# Shaping a nanobody against a DUF1573 protein

The starting design is a nanobody that rests both its CDR loops and part of its framework on a proline-rich, mostly loop surface of a DUF1573 domain-containing protein from Bacteroidota.

Target sequence: MDFNNNADQMEAAATPEFSGPTTSISFTKTNHDFGTLKEGIRVNEKFKFTNTGSEPLIITNAKGSCGCTVPDYPRNPIPPGGTGEIVVEYNSTNRSGNVTNTVTITANTQPAETTLRISANVVKES

Starting nanobody: QVQLVESGGGLVQPGGSLRLSCAASGSIENILYMGWYRQAPGKQRELVAHITSGGETWYADSVKGRFTISRDNAKNTVYLQMNSLKPEDTAVYYCNEWRLKRDPKDPGKPKLYWSWGQGTQVTVSS

Predicted starting complex, target first:
């Protein structure tokens, strides 16, 4: 196989889709226990992270395991050494007992997915 | 896809200045950021500066205060103004861009794309 590609250098540089630059993400914590909560309230927690690699960190998605668990994440690239946070909201409406829910963060990292966990004991007062 | 056209490299004395240009064309609507990397002989490629689609800038510590990245209002051309150049700034400088594209059939799994220019040599020597 020849590596000499002079035919269209601008197009040849356009899309290395299968092996892109990756970086690393480090969270100060990946678990949070809200403790005992009343049913029908909303609480949130911040999961702080650092881009510990040498490439920009790009978070492409964040998804909760249920509609009761809603993440918010930065859309702009995080430079090397930069920081950010994932804000996870939990809504205890129509829940009771011990719950555990997750948020899956997808980014240009290896592995591409990082899992955050929240837990709570939801009590109804009747 | 995206094509990047670089210009502005050359030979300059220590303490001198150069301005690099990078024009992007093609499918440019999804560009997250554009940036400059450099690679000296025998060294790893390093991120030097970037500018996001929203105009936020970042600089490596080694160039902070000497280099300025900017964007032309005519769209999708970024410049790297390099002042007070030192012999250690000698490298091939590469323009780079990152894009995020969402598939309408799978909007929860966006794909990250990037491309590189061909590089332009900057040599700081007497």

Numbering runs sequentially along each chain, and residues belong to the binder unless marked as the target's. All structures and binding effects here, however believable, are computed rather than measured.

In CDR1, L32 lies against target I58, and Y33 against target P56 and P77. Framework Y37 hydrogen-bonds to target E55, while L47, H50 and W58 cover target prolines. CDR3 reaches from target S19, G20 and P21 across to target I58, T60 and N61.

## G54D + P110G

Problem: What happens when CDR2 gains an aspartate and CDR3 trades a proline for glycine?

Solution: The candidate scores above the starting design and becomes the current lead. G54 has no steady partner, whereas D54 hydrogen-bonds to target N76. G110 replaces proline's packing on target T60 with a backbone-to-backbone hydrogen bond, and the pose shifts. Either swap could be responsible.

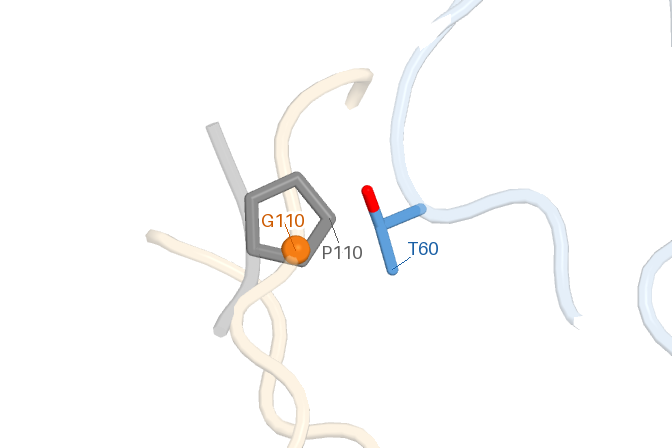
P110G beside target T60, with the old binder laid onto the new pose, the old residue gray, the new orange and the target blue. These views use one predicted model apiece and draw its polar contacts as dashes; a bond that most other predictions lack is treated as absent in the text.

## G110Q + L112Q

Problem: How does CDR3 take to a pair of glutamines?

Solution: This pair scores below the current lead. L112 touches target F18, I58 and T60, but Q112 keeps only the last. Position 110 loses its backbone bond, and R102 its hydrogen bonds to target T60 and Y73. Lost packing and lost bonds may both contribute.

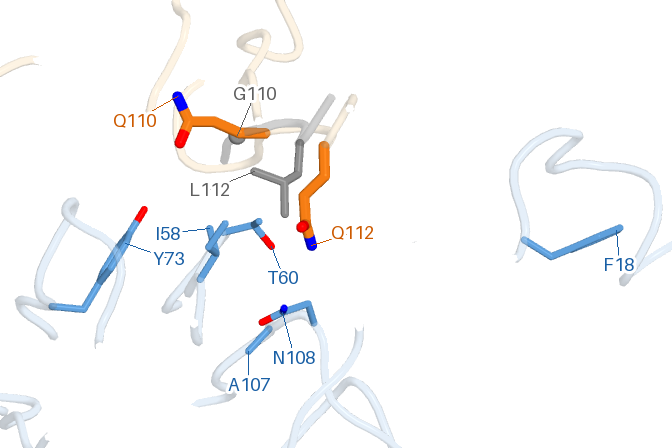
G110Q + L112Q near target F18, I58, T60 and Y73.

## W114F

Problem: Does a smaller aromatic ring suit the end of CDR3?

Solution: It scores above the current lead and is carried forward. Tryptophan lies against target F18 and G20, phenylalanine against target F18 and P21. Aromatic rings pack well on proline, which may outweigh the backbone hydrogen bonds that G108 and K109 lose as the binder resettles.

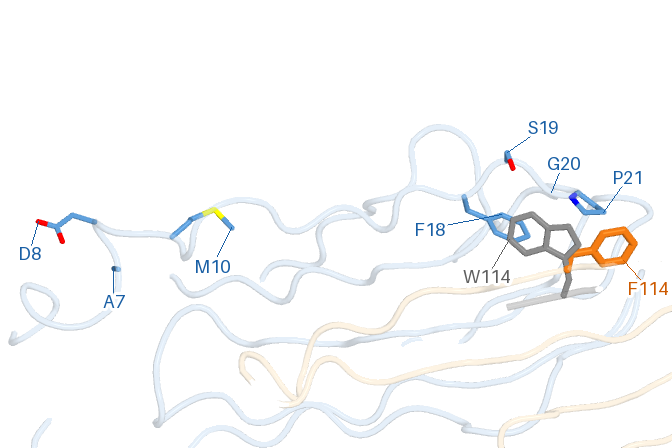
W114F beside target F18, G20 and P21.

## R102W

Problem: Suppose a CDR3 arginine becomes tryptophan. What follows?

Solution: The result is a score below the current lead. R102 hydrogen-bonds to target Y73 and the backbone of target T60, despite sitting near positively charged target R75. Tryptophan removes that repulsion and leans on the target arginine, but forfeits the bonds. The salt bridge from R45 to target E55 also goes, so the polar losses probably dominate.

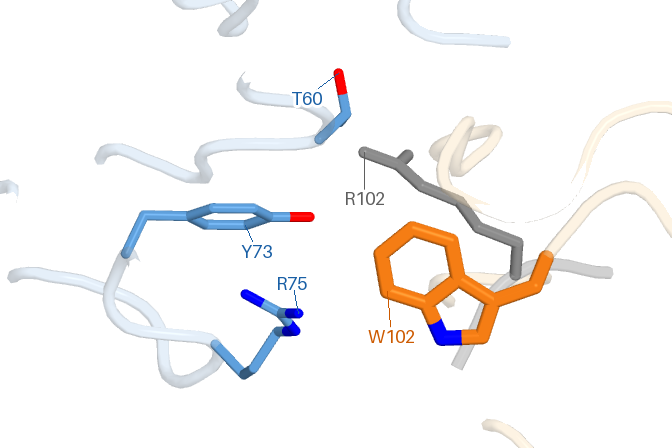
R102W among target T60, Y73 and R75.

## L100W + R102Y

Problem: What about aromatic rings at both of these CDR3 positions?

Solution: Together they score far below the current lead. W100 still meets target T60, as leucine does, but Y102 finds no lasting contact to replace arginine's bonds. L32 also leaves target I58, and L47 leaves target P80, suggesting a disturbance well beyond CDR3.

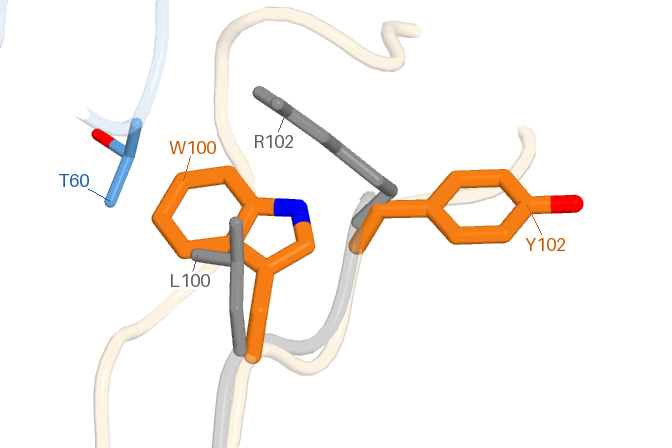
L100W + R102Y by target T60, with the old binder laid onto the new pose.

## Y113P

Problem: How does proline fare in place of a CDR3 tyrosine?

Solution: Proline scores below the current lead. Y113 only grazes target F18, and P113 only grazes target S19. The cost may be indirect: proline restricts the backbone, and W98 moves from target F18 to target G20.

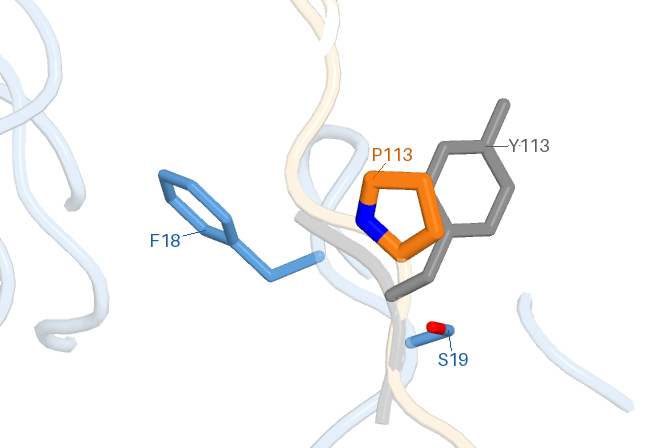
Y113P next to target F18 and S19.

## L112Y

Problem: Is tyrosine preferable to leucine at this CDR3 position?

Solution: No, it scores far below the current lead. Leucine nestles among target F18, I58, T60 and N108, while tyrosine retains only target I58 and T60. Packing by L32 and L100 and the R45 salt bridge are lost too. The ring probably fits poorly and displaces the binder.

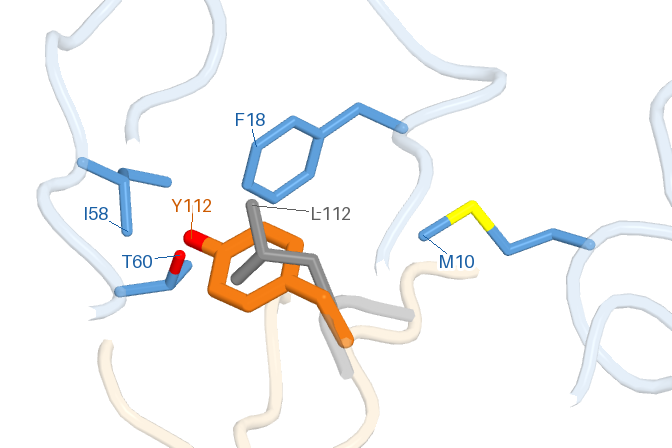
L112Y near target F18, I58 and T60, with the old binder laid onto the new pose.

## L100H

Problem: What does histidine do in place of another CDR3 leucine?

Solution: The candidate scores below the current lead. Both side chains rest on target T60, the pose holds, and T52 gains contact with target P77. The contacts do not explain this drop.

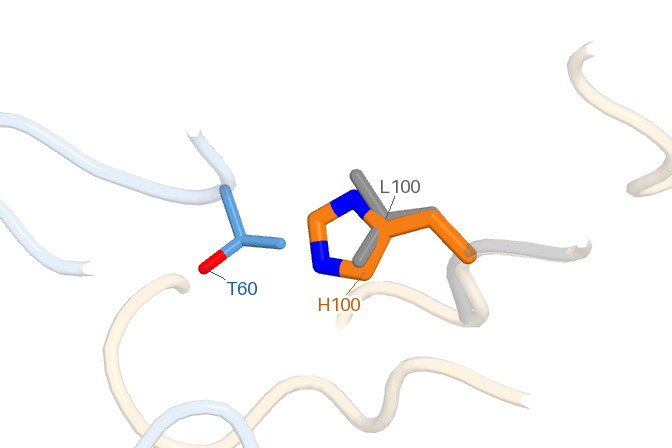
L100H at target T60, with the old binder laid onto the new pose.

## T52L + G110L

Problem: Where does a candidate with extra leucines in CDR2 and CDR3 land?

Solution: Its score falls below the current lead's. T52 merely brushes target P77, whereas L52 packs against target N76 and P77. Position 110 hardly reaches target T60 either way. In the shifted pose R102 loses its hydrogen bonds, which may cost more than the new packing returns.

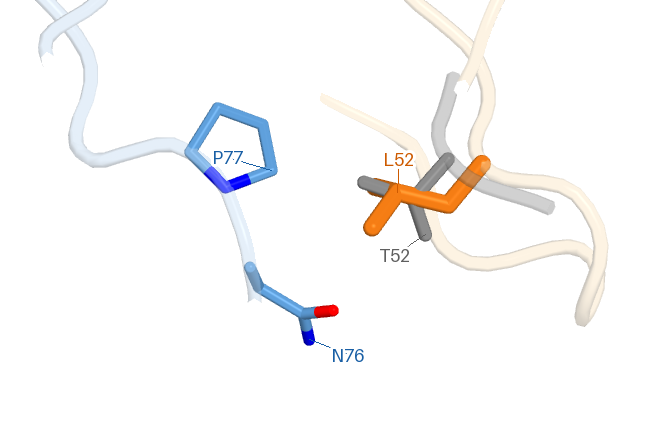
T52L alongside target N76 and P77.

## L112T

Problem: Would a small, polar threonine serve at position 112?

Solution: Threonine scores below the current lead. It keeps target F18 and hydrogen-bonds to the backbone of target S19, but gives up target I58, T60 and N108. The bond apparently cannot replace leucine's nonpolar reach.

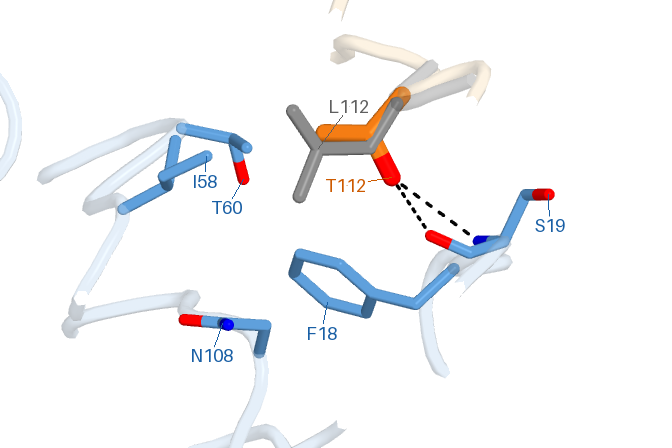
L112T among target F18, S19, I58, T60 and N108.

## L112N

Problem: And asparagine, which is closer to leucine in shape?

Solution: This swap also scores below the current lead. Of leucine's partners only target F18 remains, and R45 loses its salt bridge to target E55. An amide seems ill-suited to this largely nonpolar spot, despite packing gained elsewhere.

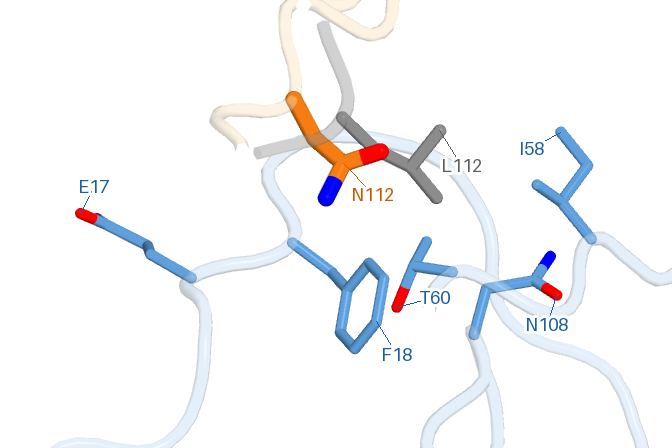
L112N with target F18, I58, T60 and N108.

## K109L

Problem: What comes of exchanging a CDR3 lysine for leucine?

Solution: The candidate scores about level with the current lead, which stays. Neither side chain holds a steady target contact, which probably explains the indifference.

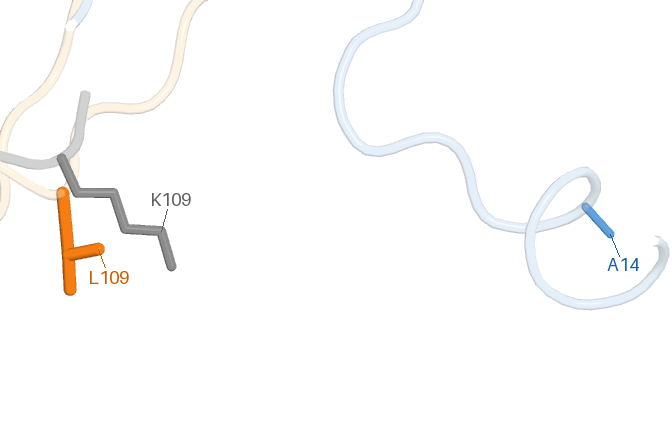
K109L shown with target A14.

## Y33K + L112F

Problem: How does lysine in CDR1 combine with phenylalanine in CDR3?

Solution: The combination scores far below the current lead. Y33 covers target P56, I58 and P77, and L112 fills its nonpolar niche, but the candidate cannot be placed reliably, so its contacts are unknown. Charge on a nonpolar patch and an ill-fitting ring are both plausible causes.

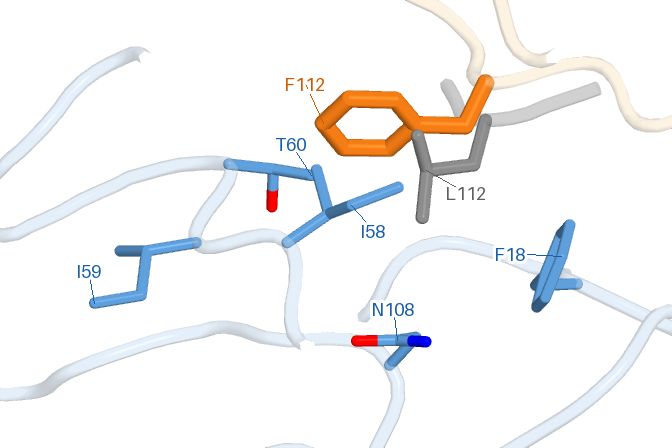
L112F near target F18, I58, T60 and N108, with the variant laid onto the earlier design's pose.

## Y113W + F114W

Problem: What if CDR3 carries adjacent tryptophans?

Solution: They score below the current lead. Position 113 goes from skimming target F18 to packing against target Q9 and M10. Position 114 exchanges target F18 and P21 for target N6 and G20. This fits the earlier preference for phenylalanine, though W113 may share the cost.

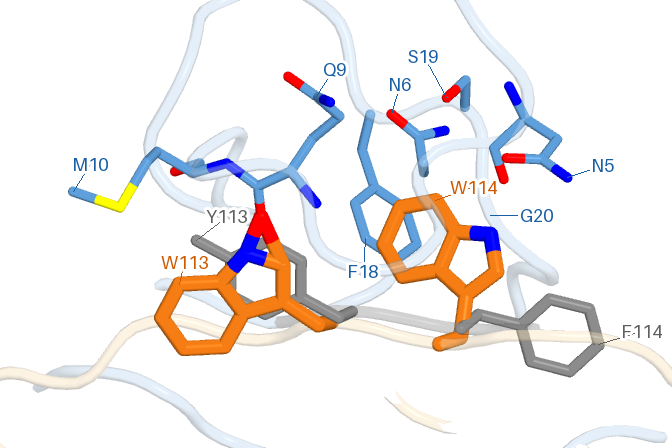
Y113W + F114W near target N6, Q9, M10, F18 and G20, with the old binder laid onto the new pose.

## Y33L

Problem: How does leucine compare with tyrosine in CDR1?

Solution: Leucine scores far above the current lead, and this candidate takes over. L33 keeps target P56 and P77 while releasing target I58. As the pose adjusts, H50 gains target P56 and T52 settles on target P77. The smaller side chain may let the binder seat better on these prolines, although the same gains appear with L112N and cannot be the whole explanation.

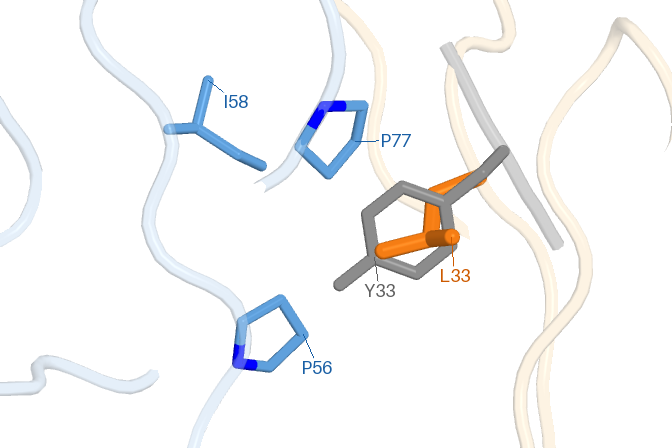
Y33L beside target P56, I58 and P77.

## K109R

Problem: Does arginine offer anything over lysine in CDR3?

Solution: The two score about the same, so lysine stays. K109 makes only glancing contact with target T60 and N61, and R109 has no steady partner. As with leucine here, the side chain seems to matter little.

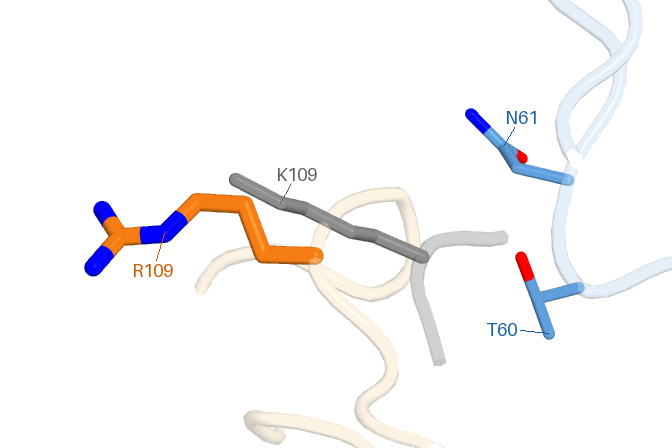
K109R near target T60 and N61.

## What this target wants from a binder

The best design carries Y33L + G54D + P110G + W114F. It scores far above the start, and its interface is predicted with confidence.

Final nanobody: QVQLVESGGGLVQPGGSLRLSCAASGSIENILLMGWYRQAPGKQRELVAHITSDGETWYADSVKGRFTISRDNAKNTVYLQMNSLKPEDTAVYYCNEWRLKRDPKDPGKGKLYFSWGQGTQVTVSS

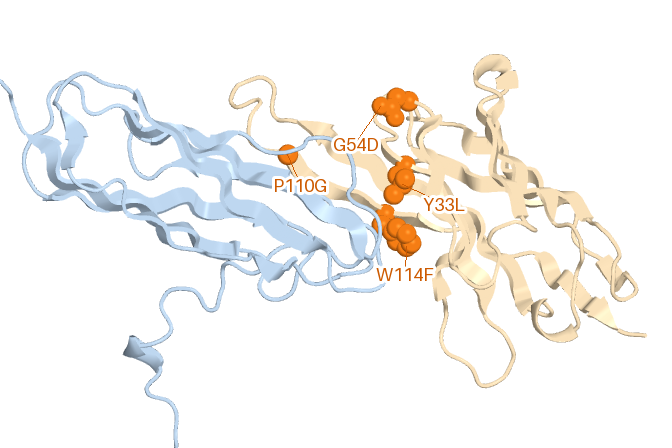
The whole final complex, with the target pale blue, the binder pale orange and side chains that differ from the start as orange spheres.

The predictions favor closely fitting nonpolar side chains over sheer bulk. On one side, L32, L33, L47, H50, T52 and W58 cover target P56, P77, P79 and P80, with leucine strongly preferred to tyrosine at 33. On the other, W98, L112 and F114 gather around target F18, P21 and I58. Leucine outscores every alternative tried at 112, and phenylalanine outscores tryptophan at 114. L100 is best left against target T60.

The favored design also keeps polar anchors: Y37 to target E55, D54 to target N76, and R102 to target T60 and Y73. D54 and G110 are supported only as a pair, while position 109 tolerates both swaps tried. The predictions argue against aromatic or polar residues at 112, aromatic replacements for R102, and proline at 113.